Q: The target is peptide methionine sulfoxide reductase MsrB from Bacteroidota.

Target sequence: MNEENKPSYYSHTDTSKIDVDDNELKKMLPANVYYVARQKGTERPFTSKFETSKEVGTYYCAVCGNPLFMSDTKFESGCGWPSFYEPISKTSVIYLRDTSLGMNRIEVECGRCHSHLGHVFEDGPPPTGLRYCINGVVLDFEKAQAAEKNYENEQ

Starting binder: DEWIRRQLERFYEEFNRGGPEAAVRALFERLRAAGKLDREFEERVLELIASGPPSKREFARNVLEEYMAELASR

All structures and binding outcomes here are computed, not measured.

What does F59R/E66M/R74Q do? Binder Phe59 touches target Ser77, Asp123 and Arg131; Glu66 meets target Trp81, Phe121 and Cys133; Arg74 lies against target Arg44.

A: It is predicted to boost binding and becomes the parent, the design that further mutations build on. Arg59 forms a salt bridge with target Asp123 and hydrogen-bonds to its backbone. Met66 keeps the old contacts and adds target His119, while Gln74 has no steady partner. Charge pairing, a nonpolar side chain among aromatic rings and less repulsion from target Arg44 may each contribute.

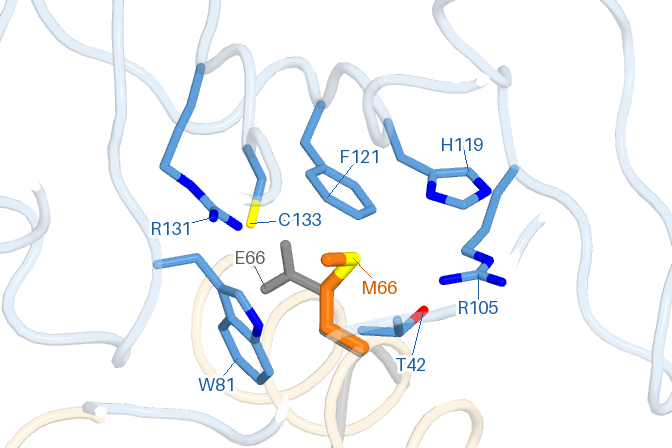
E66M, old side chain gray and new orange, with target Trp81, His119, Phe121 and Cys133 in blue. Only one of the repeated predictions is pictured each time, with dashes for its possible hydrogen bonds; the description keeps to bonds found in a majority of the models.

Q: And L48F? In helix 3, Leu48 only grazes target Cys79.

A: It scores below the parent. Phe48 packs against target Cys79 and Arg131, but binder Arg59 loses its salt bridge, which may outweigh the added packing.

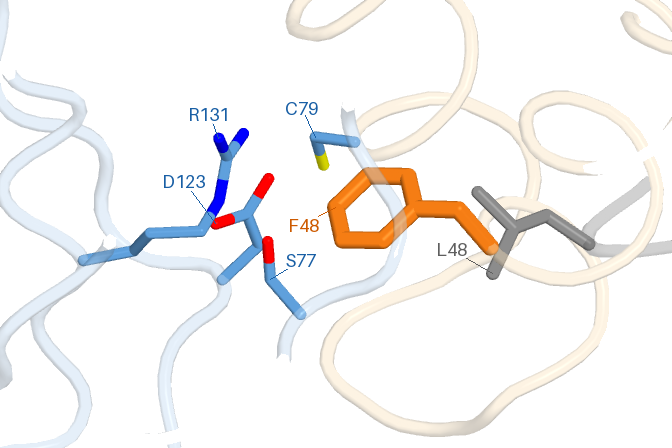
L48F beside target Cys79, Asp123 and Arg131.

Q: What about A69S, where helix 4's alanine brushes target Thr42, Leu101, Met103 and Arg105?

A: The predicted effect is about neutral, so the parent stays. Ser69 hydrogen-bonds to target Arg105, perhaps just repaying the cost of taking its hydroxyl out of water.

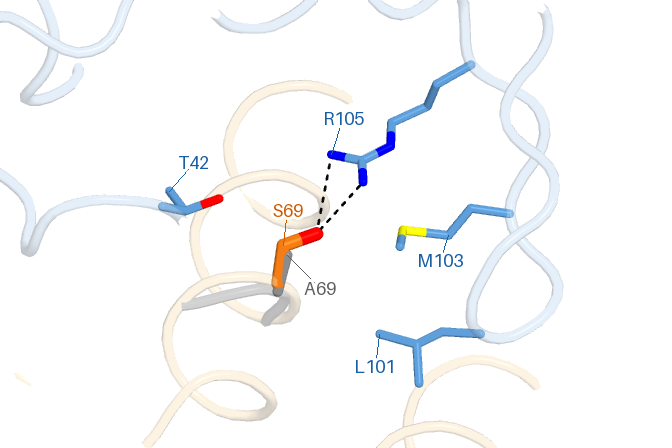
A69S among target Thr42, Leu101, Met103 and Arg105.

Q: E65D shortens a helix 4 side chain resting on target Met103 and Arg105. What follows?

A: A large predicted loss. Asp65 retains only the Met103 contact. Since the charge is unchanged, reach probably matters here.

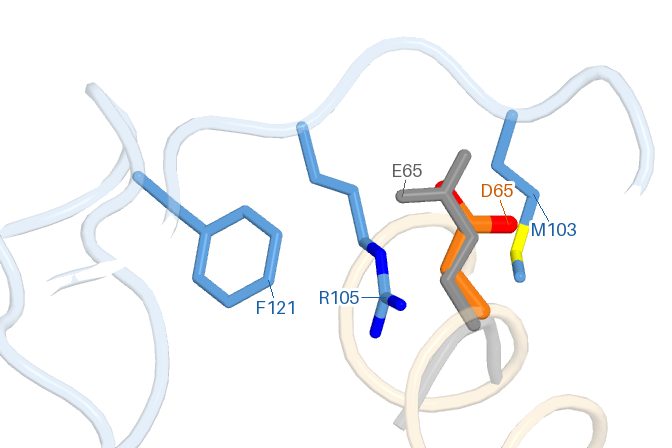
E65D with target Met103 and Arg105.

Q: How does F41I/M66Q/Y67L fare? Phe41 touches target Pro45, Phe46 and Trp81, Met66 sits in the target's Trp81 pocket, and Tyr67 meets target Pro45.

A: It is far inferior by the score, with no reliable placement on the target. Removing two rings and making the pocket residue polar may undermine hydrophobic packing, though no single mutation can be blamed.

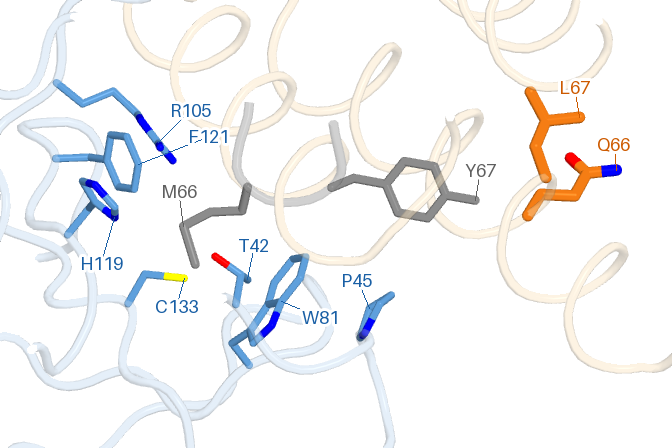
M66Q/Y67L laid onto the parent's pose, near target Pro45, Trp81 and Phe121.

Q: And L8A/R59K? Helix 1's Leu8 contacts target Met103, while Arg59 pairs with target Asp123.

A: The pair is predicted to diminish binding sharply. Ala8 merely skims target Leu101, and binder Tyr12 settles against Met103. Lys59 hydrogen-bonds to target Ser77's backbone but lacks the salt bridge. Either the missing leucine or the broken pairing could be responsible.

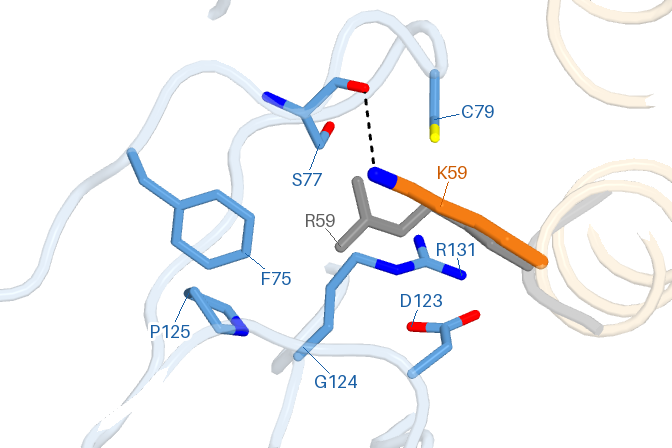
R59K with target Ser77, Cys79, Asp123 and Arg131.

Q: What of V63M/E65Q/Y67A, all in helix 4? Val63 touches target Cys79, Glu65 target Met103 and Arg105, and Tyr67 target Pro45.

A: This design scores far below the parent, and its pose is uncertain. Crowding at 63, lost charge at 65 and a missing ring at 67 are all possible causes.

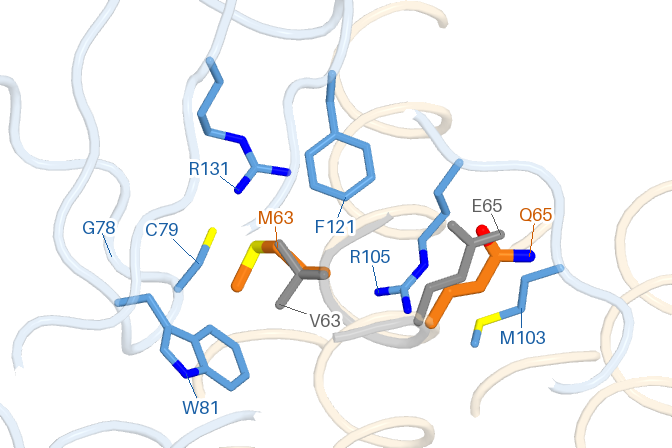
V63M/E65Q overlaid on the parent's pose, near target Cys79, Met103 and Arg105.

Q: Ser55, in the loop before helix 4, scarcely reaches target Asp123. What does S55N do?

A: It brings a predicted gain and becomes the parent. Asn55 packs against Asp123 and hydrogen-bonds to its backbone; the longer amide apparently spans a gap that serine cannot.

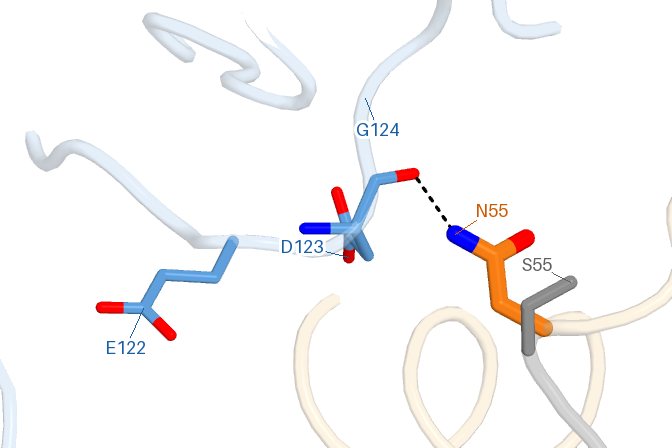
S55N beside target Glu122, Asp123 and Gly124.

Q: And E40W/E58H? Helix 3's Glu40 rests on target Phe46, and Glu58 lightly touches target Asp123.

A: The predicted effect is strongly negative. Trp40 finds no steady contact, and His58 stays marginal. Binder Phe41 loses target Phe46, and Asn55 loses its hold on target Asp123, suggesting a disturbance across both patches.

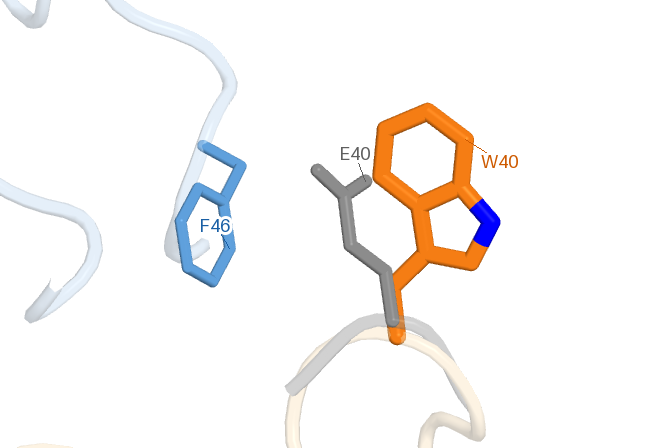
E40W with target Phe46.

Q: What happens with Y12L? Helix 1's Tyr12 just brushes target Gly102 and Met103.

A: The design is inferior by the score. Leu12 still brushes Met103, and so small a contact change does not explain the result.

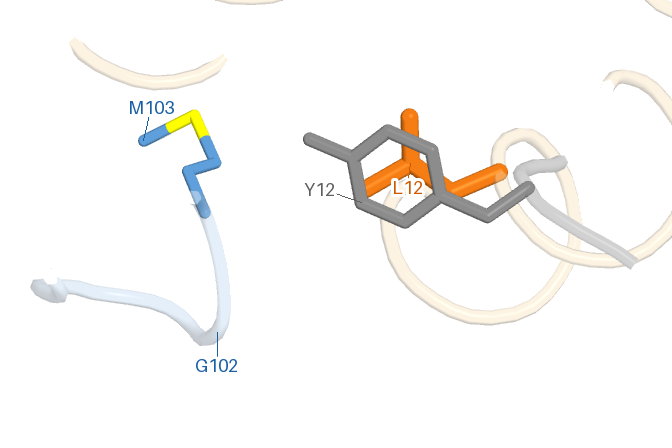
Y12L near target Gly102 and Met103.

Q: How about E40V/M66R/M68V? Glu40 meets target Phe46, Met66 occupies the Trp81 pocket, and Met68 grazes target Leu101.

A: The predicted loss is large, and no dependable pose emerges. A charged arginine in that largely nonpolar pocket is a plausible cause, but the other mutations may contribute.

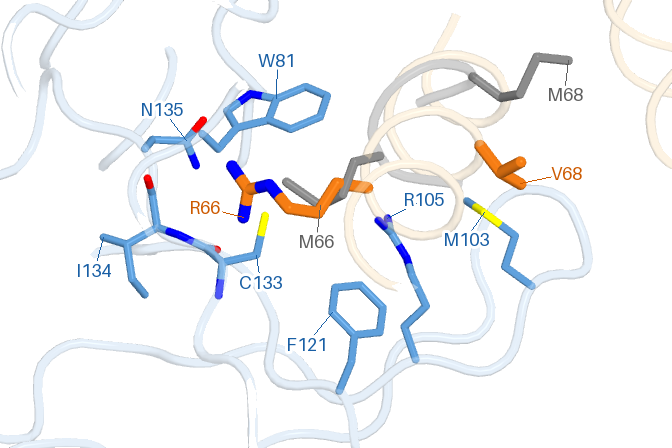
M66R/M68V placed on the parent's pose, with target Trp81, Met103, Phe121 and Cys133.

Q: And D1Y/E40F? The terminal Asp1 hardly touches target Leu101, while Glu40 lies against target Phe46.

A: It scores far below the parent. Tyr1 packs against Leu101 and hydrogen-bonds to its backbone, and Phe40 keeps the Phe46 contact, so the contacts leave the drop unexplained.

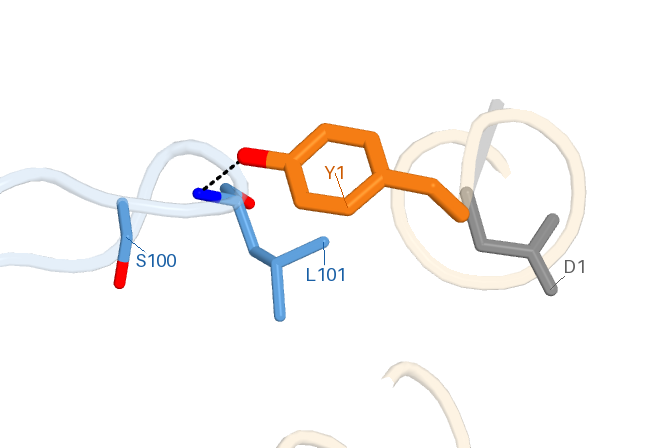
D1Y beside target Ser100 and Leu101.

Q: What does N62Y/E70T/A72F do? Asn62 touches target Phe121 and hydrogen-bonds to Asp123; Glu70 touches target Thr42 and salt-bridges to target Arg44; Ala72 meets target Leu101.

A: It is predicted to diminish binding greatly, and the binder cannot be placed with confidence. The new rings may not fit where smaller residues sit.

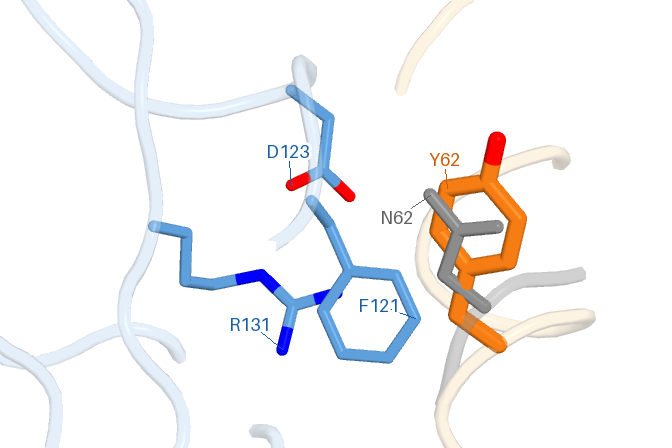
N62Y with target Phe121, Asp123 and Arg131.

Q: And R44A/E70A? The binder's own Arg44 rests on target Phe46, while Glu70 has that salt bridge to the target's Arg44.

A: This design is superior by the score and becomes the parent. Ala44 still touches target Phe46 and Ala70 target Thr42, but the bridge is gone. Binder Ser73 trades a hydrogen bond to target Tyr35 for one to Thr42's backbone, and Gln74 now meets target Arg44. Smaller side chains may let the binder settle better, though neither mutation is tested alone.

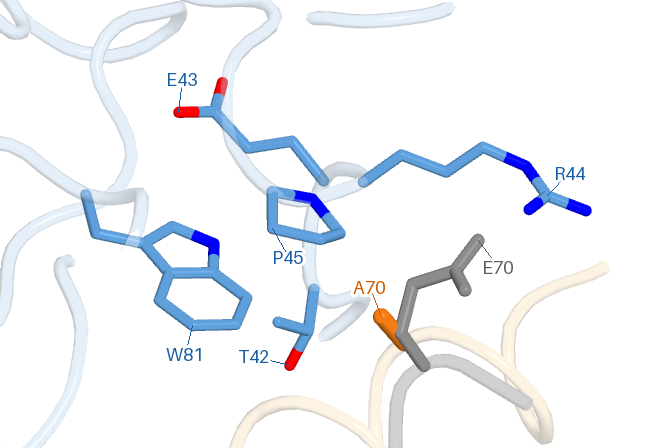
E70A beside target Thr42, Glu43, Arg44 and Pro45.

Q: What about R5D, where helix 1's arginine lies against target Leu101?

A: The predicted effect is negative. Asp5 hardly reaches Leu101, and binder Ile4 loses its contact there too. Arginine's long carbon stem probably supplies packing that aspartate cannot.

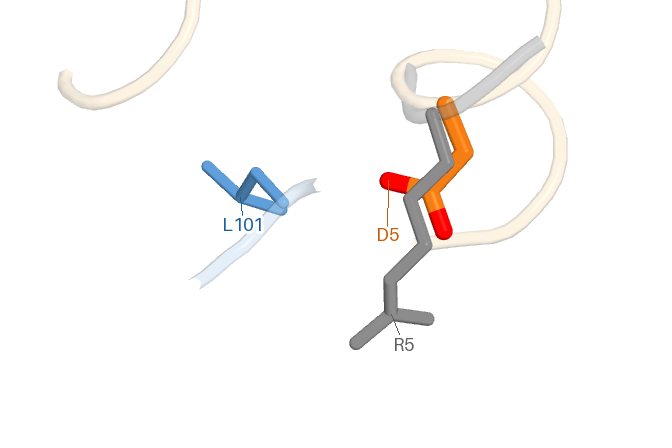
R5D with target Leu101.

Q: How does A44W/R59Y fare? Binder Ala44 touches target Phe46, and Arg59 contacts target Cys79 and pairs with Asp123.

A: It gives a large predicted loss. Trp44 meets target Gly78 instead, and Tyr59 hydrogen-bonds to target Ser77's backbone with no salt bridge. Binder Phe41 loses target Pro45 and Trp81, and Asn55 its packing against Asp123. Both added bulk and lost charge may matter.

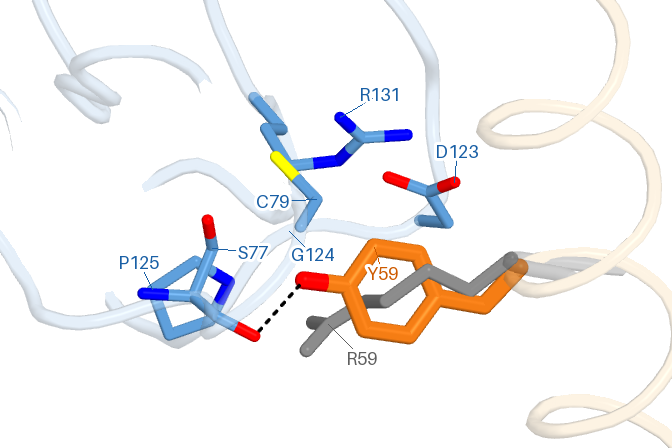
R59Y among target Ser77, Asp123 and Arg131.

Q: And R59V/N62V/Y67F? Arg59 and Asn62 both bond to target Asp123, and Tyr67 rests on target Pro45.

A: By the score it is far inferior, with no trustworthy pose. Valine side chains can neither hydrogen-bond nor pair charges, so leaving Asp123 short of partners is a likely factor.

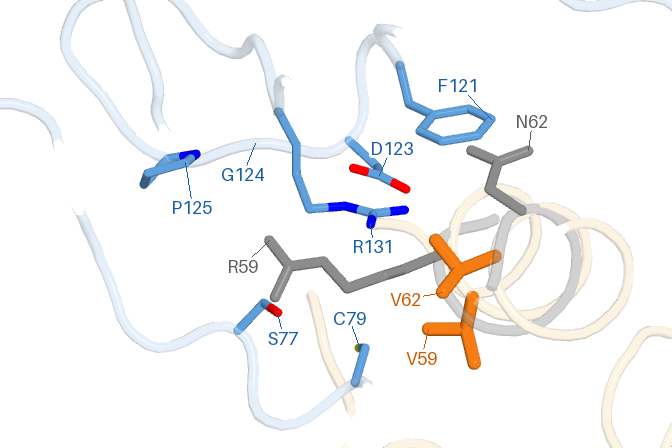
R59V/N62V laid onto the parent's pose, near target Cys79, Phe121 and Asp123.

Q: Which design is best overall?

A: The one carrying R44A/S55N/F59R/E66M/E70A/R74Q, which scores far above the start and has a confidently predicted interface.

Its sequence: DEWIRRQLERFYEEFNRGGPEAAVRALFERLRAAGKLDREFEEAVLELIASGPPNKRERARNVLEMYMAALASQ

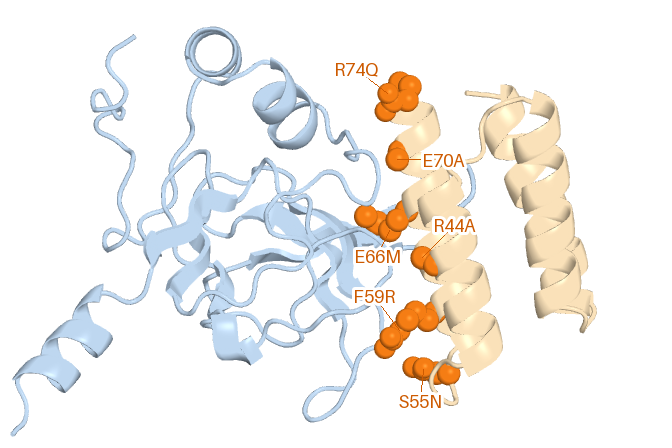
The final complex, target pale blue and binder pale orange, with side chains that differ from the start as orange spheres.

Q: What does this target want from a binder?

A: The predictions favor an interface carried by helix 4, with nonpolar Met66 among target Trp81, His119, Phe121 and Cys133, and polar Asn55, Arg59 and Asn62 gathered around target Asp123. They also favor glutamate's reach at 65, toward target Arg105, and a long side chain at 5, against target Leu101. The best design has aromatic Phe41 and Tyr67 on target Pro45, Leu8 on target Met103, compact Val63 on target Cys79 and alanines at 44 and 70. Of these positions, only 5, 55 and 65 are tested singly; the rest are inferred from combined mutations.

The predictions disfavor designs with polar or charged residues at 66, aromatic bulk at 40, 44 or 48, or no salt bridge from 59 to target Asp123. An extra contact alone does not ensure a predicted gain, especially when it displaces an existing one.